The starting design is an antibody Fv directed at a betaproteobacterial protein annotated as a glutathione peroxidase. Nothing here has been tested at the bench: every structure and every effect on binding is a model's prediction.

Target sequence: MTDTPARPEMPDRLSTDPRSPHHVRAIFEHDIGIRFNGKDRGDVAEYCISEGWIRVPAGKTVDRKGQPLLIKLKGTVEAYYR

Starting design: VH: QVQLQESGPGLVKPSETLSLTCTVSGGSINKYWLFWGWIRQPPGKGLEWIGSIDFRGITDYNPSLKSRVTISVDTSKNQFSLKMNSMTAADTAVYYCARGLRSEGSFGGGFGGHYFSYWGQGTLVTVSS VL: QSALTQPPSVSGAPGQRVAISCTGSSANIGAGNKVHWYQQLPRTAPKLLIYGNNQRPSGVPDRFSGSQSGTSASLVITGLQPEDEADYFCQSYDRSLEALVFGTGTKVTVL

The two are predicted to dock like this:
Amino acid sequence: MTDTPARPEMPDRLSTDPRSPHHVRAIFEHDIGIRFNGKDRGDVAEYCISEGWIRVPAGKTVDRKGQPLLIKLKGTVEAYYR
Amino acid sequence: QVQLQESGPGLVKPSETLSLTCTVSGGSINKYWLFWGWIRQPPGKGLEWIGSIDFRGITDYNPSLKSRVTISVDTSKNQFSLKMNSMTAADTAVYYCARGLRSEGSFGGGFGGHYFSYWGQGTLVTVSS
Amino acid sequence: QSALTQPPSVSGAPGQRVAISCTGSSANIGAGNKVHWYQQLPRTAPKLLIYGNNQRPSGVPDRFSGSQSGTSASLVITGLQPEDEADYFCQSYDRSLEALVFGTGTKVTVL
């Protein structure tokens, strides 16, 4: 018997925002990695593999709702369990 | 799996500074979507949130404790830490570190709502001369 | 006074249903802030039981369920088991206090 949550397949698109239709809670209970243009990044708020982009915070700046201001970067995306 | 372990002294003299470290294993703390929190519980009593920190070093402190609390992160050691100044007998409690995840809701500044998916075992800190 | 109030204790016989209320305000639950629940067995760390009002993490039995209405939330345990004897805490965010807040705690006793 294990206490580890189930590991769903890493989806084509994944958001850290729980309000997003692309949010998959079970994934975030595991240690995951996201590579952008071959380089690991821990600052990814959302990715899409097929469209080739990530969304990342623009420094410490926040929007009017107190959320990090995000920018989209185009490139090659890989997502995996570590 | 991710595991958290508190370390530090179990006894602190009145007026001195508490210093605790949480070591995270089985996963990296350097992730945008995670928060790292400190929560305490006086013996036989309820839970009180002290504060949380993200991988960037941005902190969100309980305003009731903010004047004497510092939380820091060391991503190279996969650790985060708590310092609390001017300890008194009222600060005697079990101190927990925990991994947090963002929650939906309406909030102003700081991190807003988050909940704690994994907890350390806790360490009792007694404030006594 | 506490931002989230719970009954100090509830009890039930094995197999019965118990409910634990978490009473908040317009500054926390009533602002749309989700409610999370933790189970704390004797002399152990809290364990996440319910998050986002009504979601169960993997490994939590389906006899635990959560709900939210207005400024309050509820945790229900059906089919009460002896191992459910523990303290239970609700938790949310209070935008007036600008803090995460935990409920006052409820001891569940299995008769």
């Amino acid at each position: 018997m294990t206490d580890t949550p189930a590991r769903p397949e890493m989806p084509d698109r994944l958001s850290t925002d729980p309000r997003s239709p692309h949010h998959v809670r079970a994934i975030f209970e595991h240690d995951i990695g996201i590579r952008f243009n071959g380089k690991d990044r821990g600052d990814v708020a959302e990715y899409c593999i097929s469209e080739g982009w990530i969304r990342v915070p623009a420094g410490k700046t926040v929007d009017r709702k107190g959320q990090p201001l995000l920018i989209k970067l185009k490139g090659t995306v890989e997502a995996y369990y570590r | 799996q991710v595991q958290l372990q508190e370390s530090g002294p179990g006894l602190v003299k009145p007026s001195e500074t508490l210093s605790l470290t949480c070591t995270v294993s089985g996963g990296s703390i350097n992730k945008y979507w995670l928060f790292w929190g400190w929560i305490r519980q006086p013996p036989g009593k309820g839970l009180e949130w002290i504060g949380s920190i993200d991988f960037r070093g941005i902190t969100d402190y309980n305003p009731s404790l903010k004047s004497r609390v510092t939380i820091s992160v060391d991503t190279s050691k996969n650790q985060f830490s708590l310092k609390m100044n001017s300890m008194t007998a009222a600060d005697t409690a079990v101190y927990y570190c925990a991994r947090g995840l963002r929650s939906e809701g309406s909030f102003g500044g700081g991190f807003g709502g988050h909940y704690f998916s994994y907890w350390g075992q806790g360490t009792l800190v007694t404030v006594s001369s | 006074q506490s931002a989230l109030t719970q009954p100090p204790s509830v009890s039930g016989a094995p197999g019965q249903r118990v409910a634990i209320s978490c009473t908040g305000s317009s500054a926390n639950i009533g602002a749309g802030n989700k409610v999370h629940w933790y189970q704390q067995l004797p002399r152990t760390a809290p364990k996440l039981l319910i998050y986002g009002n009504n979601q169960r993490p993997s490994g939590v039995p389906d006899r635990f369920s959560g709900s939210q209405s207005g400024t309050s939330a509820s945790l229900v345990i059906t089919g009460l088991q002896p191992e459910d004897e523990a303290d239970y805490f609700c938790q949310s965010y209070d935008r007036s206090l600008e803090a995460l807040v935990f409920g006052t705690g409820t001891k569940v006793t299995v008769l």

Numbering runs sequentially along each chain and follows no antibody scheme. Binder residues are marked VH or VL, and unmarked residues belong to the target.

The Fv sits mainly on its CDR-H1 loop. VH Tyr32 lies against Thr16, Asp43, Val44, Ala45, Pro57 and Pro68, and forms a main-chain hydrogen bond with Gly42. VH Trp33 meets Thr16, Phe28, Ile32 and Ile34, while VH Lys31 bonds to the backbone of Ile32. In CDR-H2, VH Phe55 rests on Asp43 and VH Ile58 on Lys60. CDR-H3 reaches Pro18, Arg19 and Gln67, and VL Tyr51 leans on Arg25.

## Variant 1: VH E104Y

VH Glu104, in CDR-H3, lies against Pro18 and Arg19. The binder bearing E104Y is predicted to stick to the target less well than the starting design, which remains the current lead.

The model cannot place this variant reliably, so there are no new contacts to read. Losing an acid near Arg19 might matter, but the cause is uncertain.

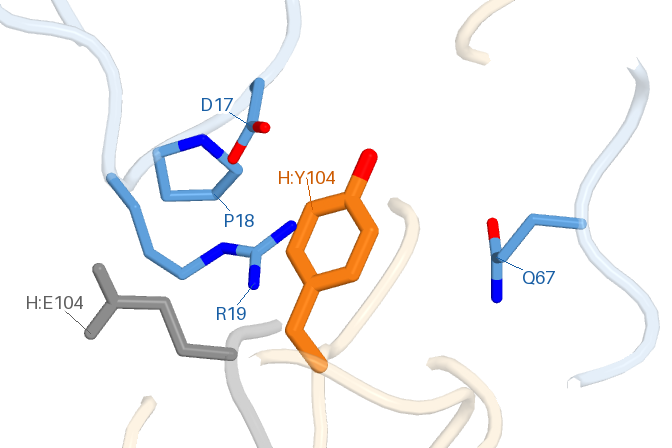
VH E104Y with target Asp17, Pro18, Arg19 and Gln67; in the close-ups, old side chains are gray, new ones orange and target residues blue. In every panel, a dashed line is a polar contact in that particular model; the text counts only contacts that most of the models share.

## Variant 2: VH R56Y+L101Y

VH Arg56, in CDR-H2, only grazes Pro57, Gly59 and Lys60, and VH Leu101, in CDR-H3, just reaches Phe28. R56Y+L101Y yields a looser predicted binder than the current lead and is dropped.

Again no trustworthy binding geometry emerges. Either ring might be too bulky for its site, but the two effects cannot be separated.

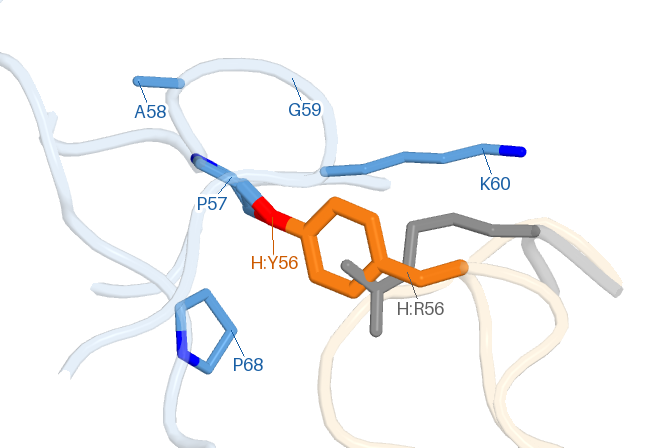
VH R56Y with target Pro57, Ala58, Gly59, Lys60 and Pro68.

## Variant 3: VH Y118F

VH Tyr118, at the end of CDR-H3, makes only glancing contact with Glu29. Variant Y118F is predicted to be affinity-preserving, and the current lead stays.

Phenylalanine brushes Glu29 in the same way. The substitution removes only a hydroxyl, which appears to do little in this pose.

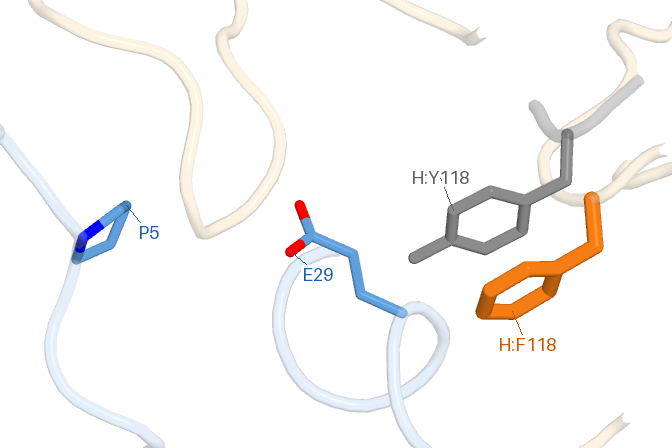
VH Y118F with target Pro5 and Glu29.

## Variant 4: VH Y115D

VH Tyr115, in CDR-H3, skims Arg25 on a target helix. The binder bearing Y115D is predicted to stick far better than the current lead, and takes its place.

VH Asp115 forms a salt bridge with Arg25. VH Leu101 now settles against Arg25 and Phe28, and VL Ser58 gains a hydrogen bond to the backbone of Ala6. A carboxylate complements arginine in both charge and hydrogen bonding, and the smaller side chain probably also lets the neighbouring loops seat more closely.

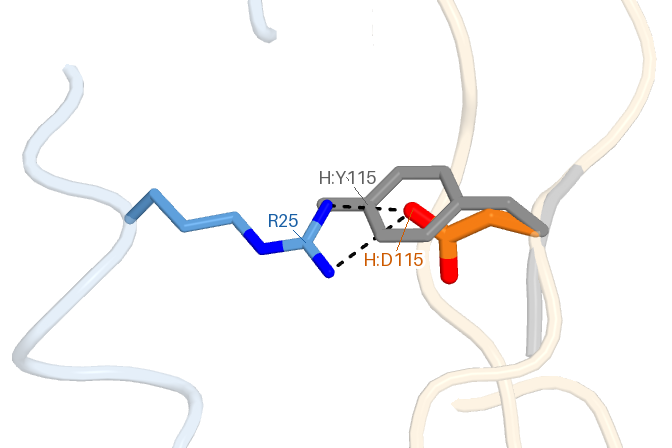
VH Y115D with target Arg25.

## Variant 5: VH E104Y

This substitution returns on the lead carrying VH Asp115, where VH Glu104 still contacts Pro18 and Arg19. Applied to this binder, E104Y yields predicted binding equivalent to the current lead's, and is not kept.

The tyrosine rests on Pro18 and leaves Arg19. A substitution's effect can depend on its background: perhaps the new anchor at Arg25 lets the interface absorb a change that unsettled the starting design.

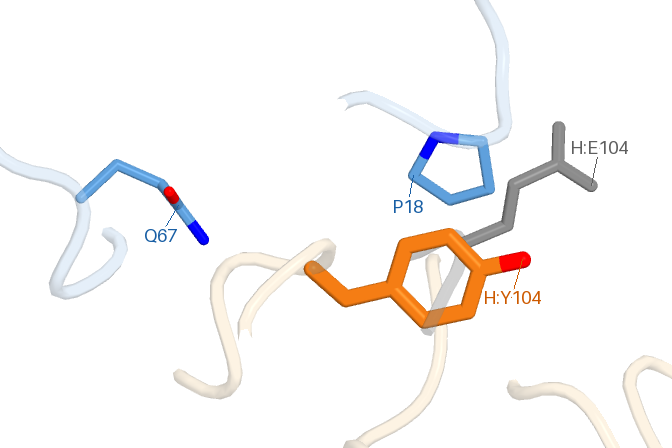
VH E104Y with target Pro18 and Gln67, the earlier binder superimposed on the new pose.

## Variant 6: VH K31R

VH Lys31, in CDR-H1, bonds to the backbone of Ile32 and sits near the like charge of Arg82. Variant K31R is predicted to be affinity-enhancing and becomes the current lead.

Arginine keeps the backbone bond and adds a salt bridge to Asp31, although Arg82 is still close. Its broad guanidinium group can serve several acceptors at once, which likely explains the advantage over lysine at the same charge.

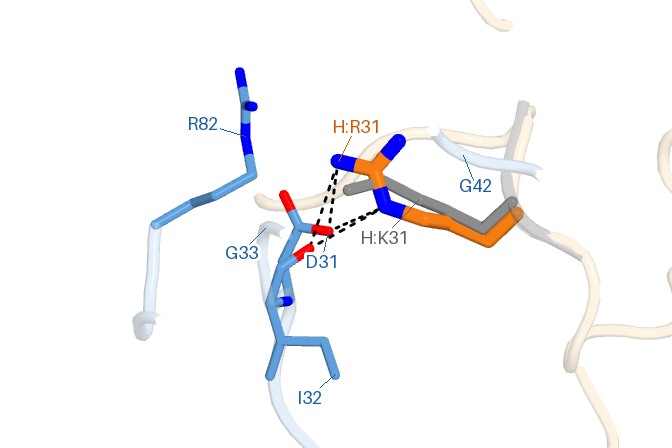
VH K31R with target Asp31, Ile32, Gly33, Gly42 and Arg82.

## Variant 7: VH W33T+L101Y+E104Y

VH Trp33 covers Thr16, Phe28, Ile32 and Ile34, VH Leu101 contacts Arg25 and Phe28, and VH Glu104 contacts Pro18 and Arg19. The binder bearing W33T+L101Y+E104Y is predicted to stick far less well than the current lead and is discarded.

The model finds no dependable placement for it. E104Y alone was tolerated in variant 5, so suspicion falls on the other two substitutions. Threonine is much too small to replace tryptophan on a hydrophobic patch, and tyrosine may crowd Phe28, but neither is isolated here.

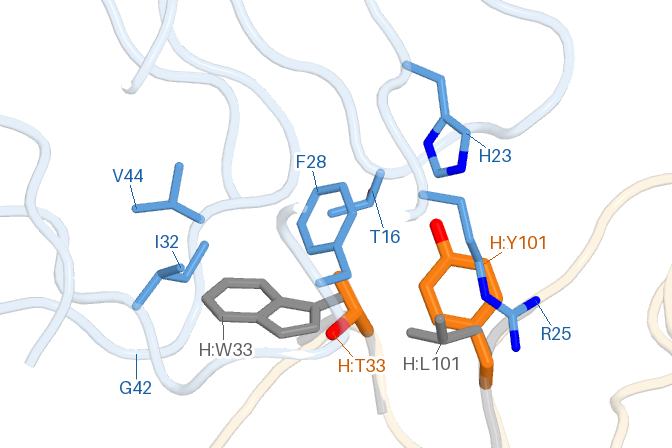
VH W33T and L101Y with target Thr16, His23, Arg25, Phe28, Ile32, Gly42 and Val44.

## Variant 8: VH S103R + VL S58G

VH Ser103, in CDR-H3, lightly touches Pro18. VL Ser58, in CDR-L2, rests on Pro5 and bonds to the backbone of Ala6. The pair yields a looser predicted binder, so the current lead stands.

VH Arg103 lies against Arg25, bringing positive charges together. VL Gly58 gives up the serine's contacts and merely grazes Glu29. Repulsion and the lost hold on the target's N-terminal segment could both contribute.

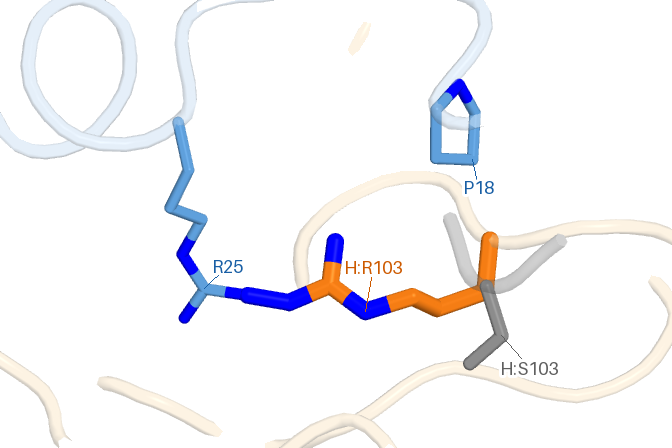
VH S103R with target Pro18 and Arg25.

## Variant 9: VH E104D + VL P57L

VH Glu104 lies against Pro18 and Arg19, while VL Pro57, in CDR-L2, just reaches Glu29. This variant is predicted to be affinity-enhancing, and both substitutions pass into the current lead.

The new side chains touch little: VH Asp104 brushes Gln67, and VL Leu57 brushes Arg25 and Glu29. Elsewhere, however, Glu29 gains a salt bridge from VH Arg99, a hydrogen bond from VH Ser117 and close contact with VH Tyr118. The benefit may come from a small reseating against the helix, though neither substitution can claim it alone.

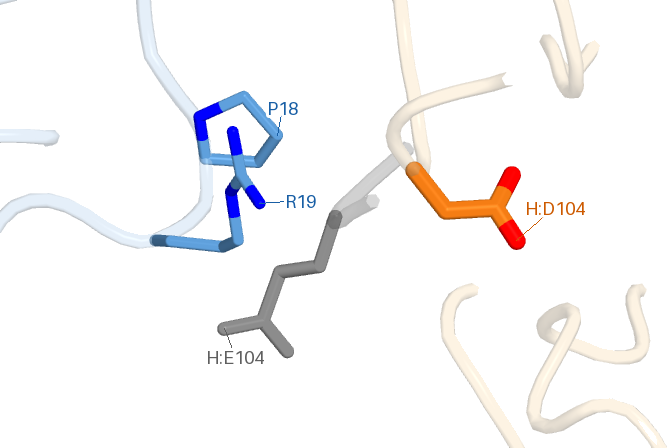
VH E104D with target Pro18 and Arg19.

## Variant 10: VH F55Q + VL S58P

VH Phe55 rests on Asp43, and VL Ser58 bonds to the backbone of Ala6. The binder bearing both substitutions is predicted to stick about as well as the current lead, which is retained.

VH Gln55 only skims Gly42 and Asp43. VL Pro58 loses the hydrogen bond but lies against Pro5, and VL Leu57 closes on Glu29. Meanwhile VH Tyr32 leaves Thr16 and Val44, and the VH Arg99 salt bridge disappears. The gains and losses may roughly cancel.

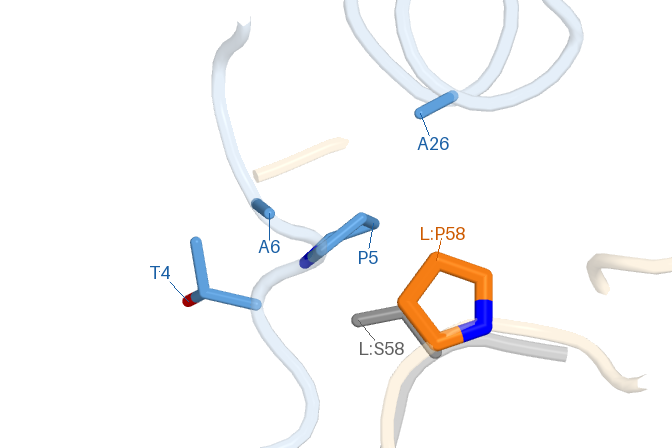
VL S58P with target Thr4, Pro5, Ala6 and Ala26.

## Variant 11: VL Y51H

VL Tyr51 is a framework residue that leans on Arg25. Y51H yields a binder predicted to be equivalent to the current lead and is not carried forward.

Histidine keeps the contact and adds a hydrogen bond to Arg25. A new polar bond need not bring a net gain, since its partners must give up bonds to water, and either ring seems to serve here.

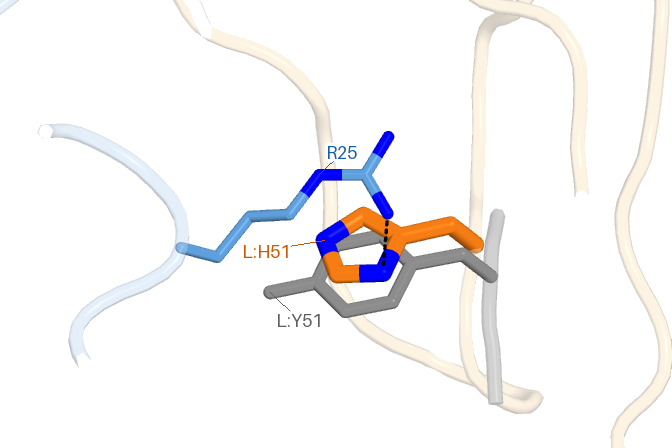
VL Y51H with target Arg25.

## Variant 12: VH F55Y+R56E+I58F

In CDR-H2, VH Phe55 contacts Asp43, VH Arg56 grazes Gly59, Lys60 and Pro68, and VH Ile58 rests on Lys60. Variant F55Y+R56E+I58F is predicted to be affinity-enhancing and becomes the current lead.

VH Tyr55 stays on Asp43, VH Phe58 lies against Lys60, and VH Glu56 only brushes that lysine. Swapping a positive charge for a negative one near Lys60 plausibly helps, as might a flat ring along its aliphatic stem, but the credit belongs to the set. The gain comes despite VH Tyr32 leaving Val44 and VH Arg99 losing its salt bridge to Glu29.

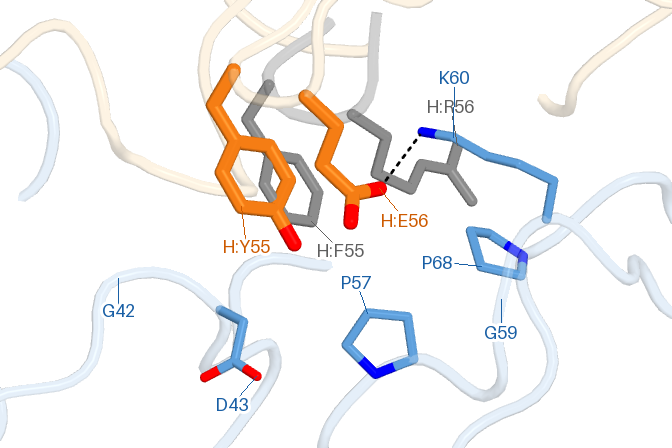
VH F55Y and R56E with target Gly42, Asp43, Pro57, Gly59, Lys60 and Pro68.

## Variant 13: VH L101G + VL L57F

VH Leu101 sits against Arg25 and Phe28, and VL Leu57 now rests on Glu29. The binder bearing both substitutions is predicted to stick far less well than the current lead and is set aside.

VL Phe57 keeps the Glu29 contact, but VH Gly101 has no lasting contact with the target, and VH Ser117 loses its bond to Glu29. Removing the leucine probably leaves a gap and loosens CDR-H3, although the phenylalanine may share the blame.

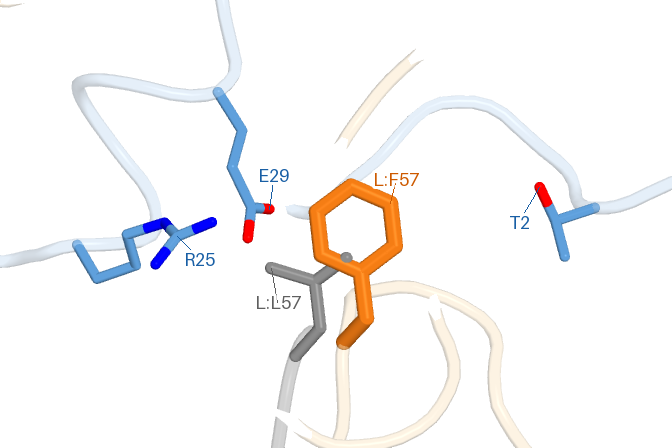
VL L57F with target Thr2, Arg25 and Glu29.

## Variant 14: VH L101E

Here the leucine against Arg25 and Phe28 is changed alone. L101E yields a far looser predicted binder, and the current lead is unchanged.

VH Glu101 forms a salt bridge with Arg25 but loses Phe28. VH Ser117 and VH Tyr118 let go of Glu29, VL Ser58 switches from Ala6 to Glu29, and VH Phe107 picks up Lys65. The salt bridge apparently cannot repay the lost hydrophobic contact and the rearrangement. Glycine and tyrosine here also appeared only in variants with weaker predicted binding, consistent with a site that suits a medium-sized nonpolar side chain.

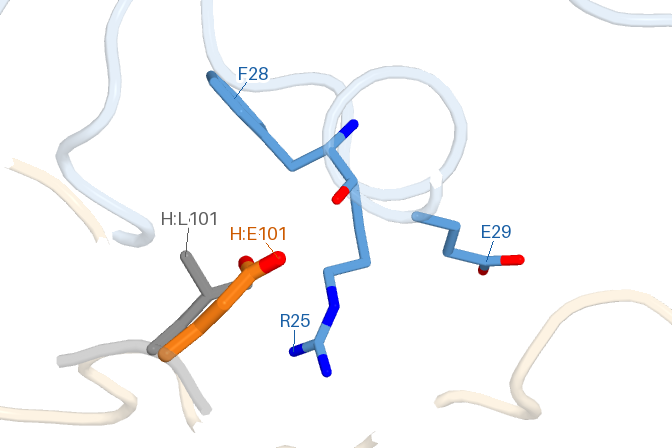
VH L101E with target Arg25, Phe28 and Glu29.

## Variant 15: VH Y32F

VH Tyr32 makes a main-chain bond with Gly42 and lies against Asp43, Ala45 and Pro57. Variant Y32F is predicted to be affinity-preserving, so the tyrosine stays.

Phenylalanine keeps these contacts and adds Pro68, while VH Phe107 meets Lys65 and Gly66. The ring and backbone seem to do the work, with little need for the hydroxyl.

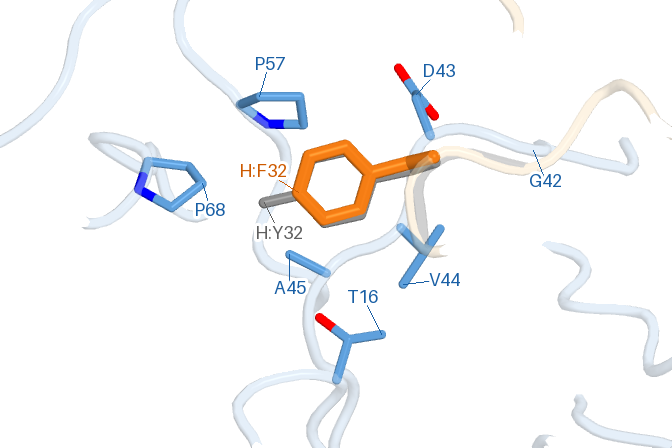
VH Y32F with target Thr16, Gly42, Asp43, Val44, Ala45, Pro57 and Pro68.

## The resulting design

The best design overall is variant 12, which carries VH K31R+F55Y+R56E+I58F+E104D+Y115D and VL P57L. It is predicted to bind far better than the starting design, and its interface is modelled with confidence.

Final design: VH: QVQLQESGPGLVKPSETLSLTCTVSGGSINRYWLFWGWIRQPPGKGLEWIGSIDYEGFTDYNPSLKSRVTISVDTSKNQFSLKMNSMTAADTAVYYCARGLRSDGSFGGGFGGHDFSYWGQGTLVTVSS VL: QSALTQPPSVSGAPGQRVAISCTGSSANIGAGNKVHWYQQLPRTAPKLLIYGNNQRLSGVPDRFSGSQSGTSASLVITGLQPEDEADYFCQSYDRSLEALVFGTGTKVTVL

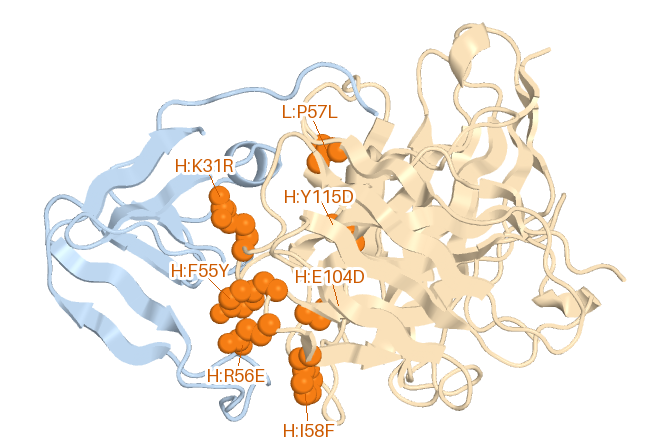
The whole final complex, with the target pale blue, the binder pale orange and side chains that differ from the start as orange spheres.

## What this target wants

The predictions favor a binder that grips the helical stretch bearing Arg25, Phe28 and Glu29. Arg25 suits an aspartate at VH 115, the clearest single gain, with a ring at VL 51 alongside. Phe28 suits nonpolar cover from VH Leu101 and VH Trp33, the latter also spanning Thr16, Ile32 and Ile34. Glu29 takes hydrogen bonds from VH Ser117 and VH Tyr118 and contact from VL Leu57.

Beyond the helix, the predictions favor arginine at VH 31 for Asp31 and accept either tyrosine or phenylalanine at VH 32. Around Lys60 they favor an acidic, aromatic CDR-H2, with VH Asp54 supplying the salt bridge, although the substitutions there were only scored together. VH Ser106 and VL Ser58 add bonds to the backbones of Gly66 and Ala6.

Above all, the predictions argue against trading VH Leu101 for a charge, even one that pairs with Arg25. Less certainly, because these changes came in combinations, they disfavor glycine or tyrosine at that position, shrinking VH Trp33, and placing another positive charge beside Arg25.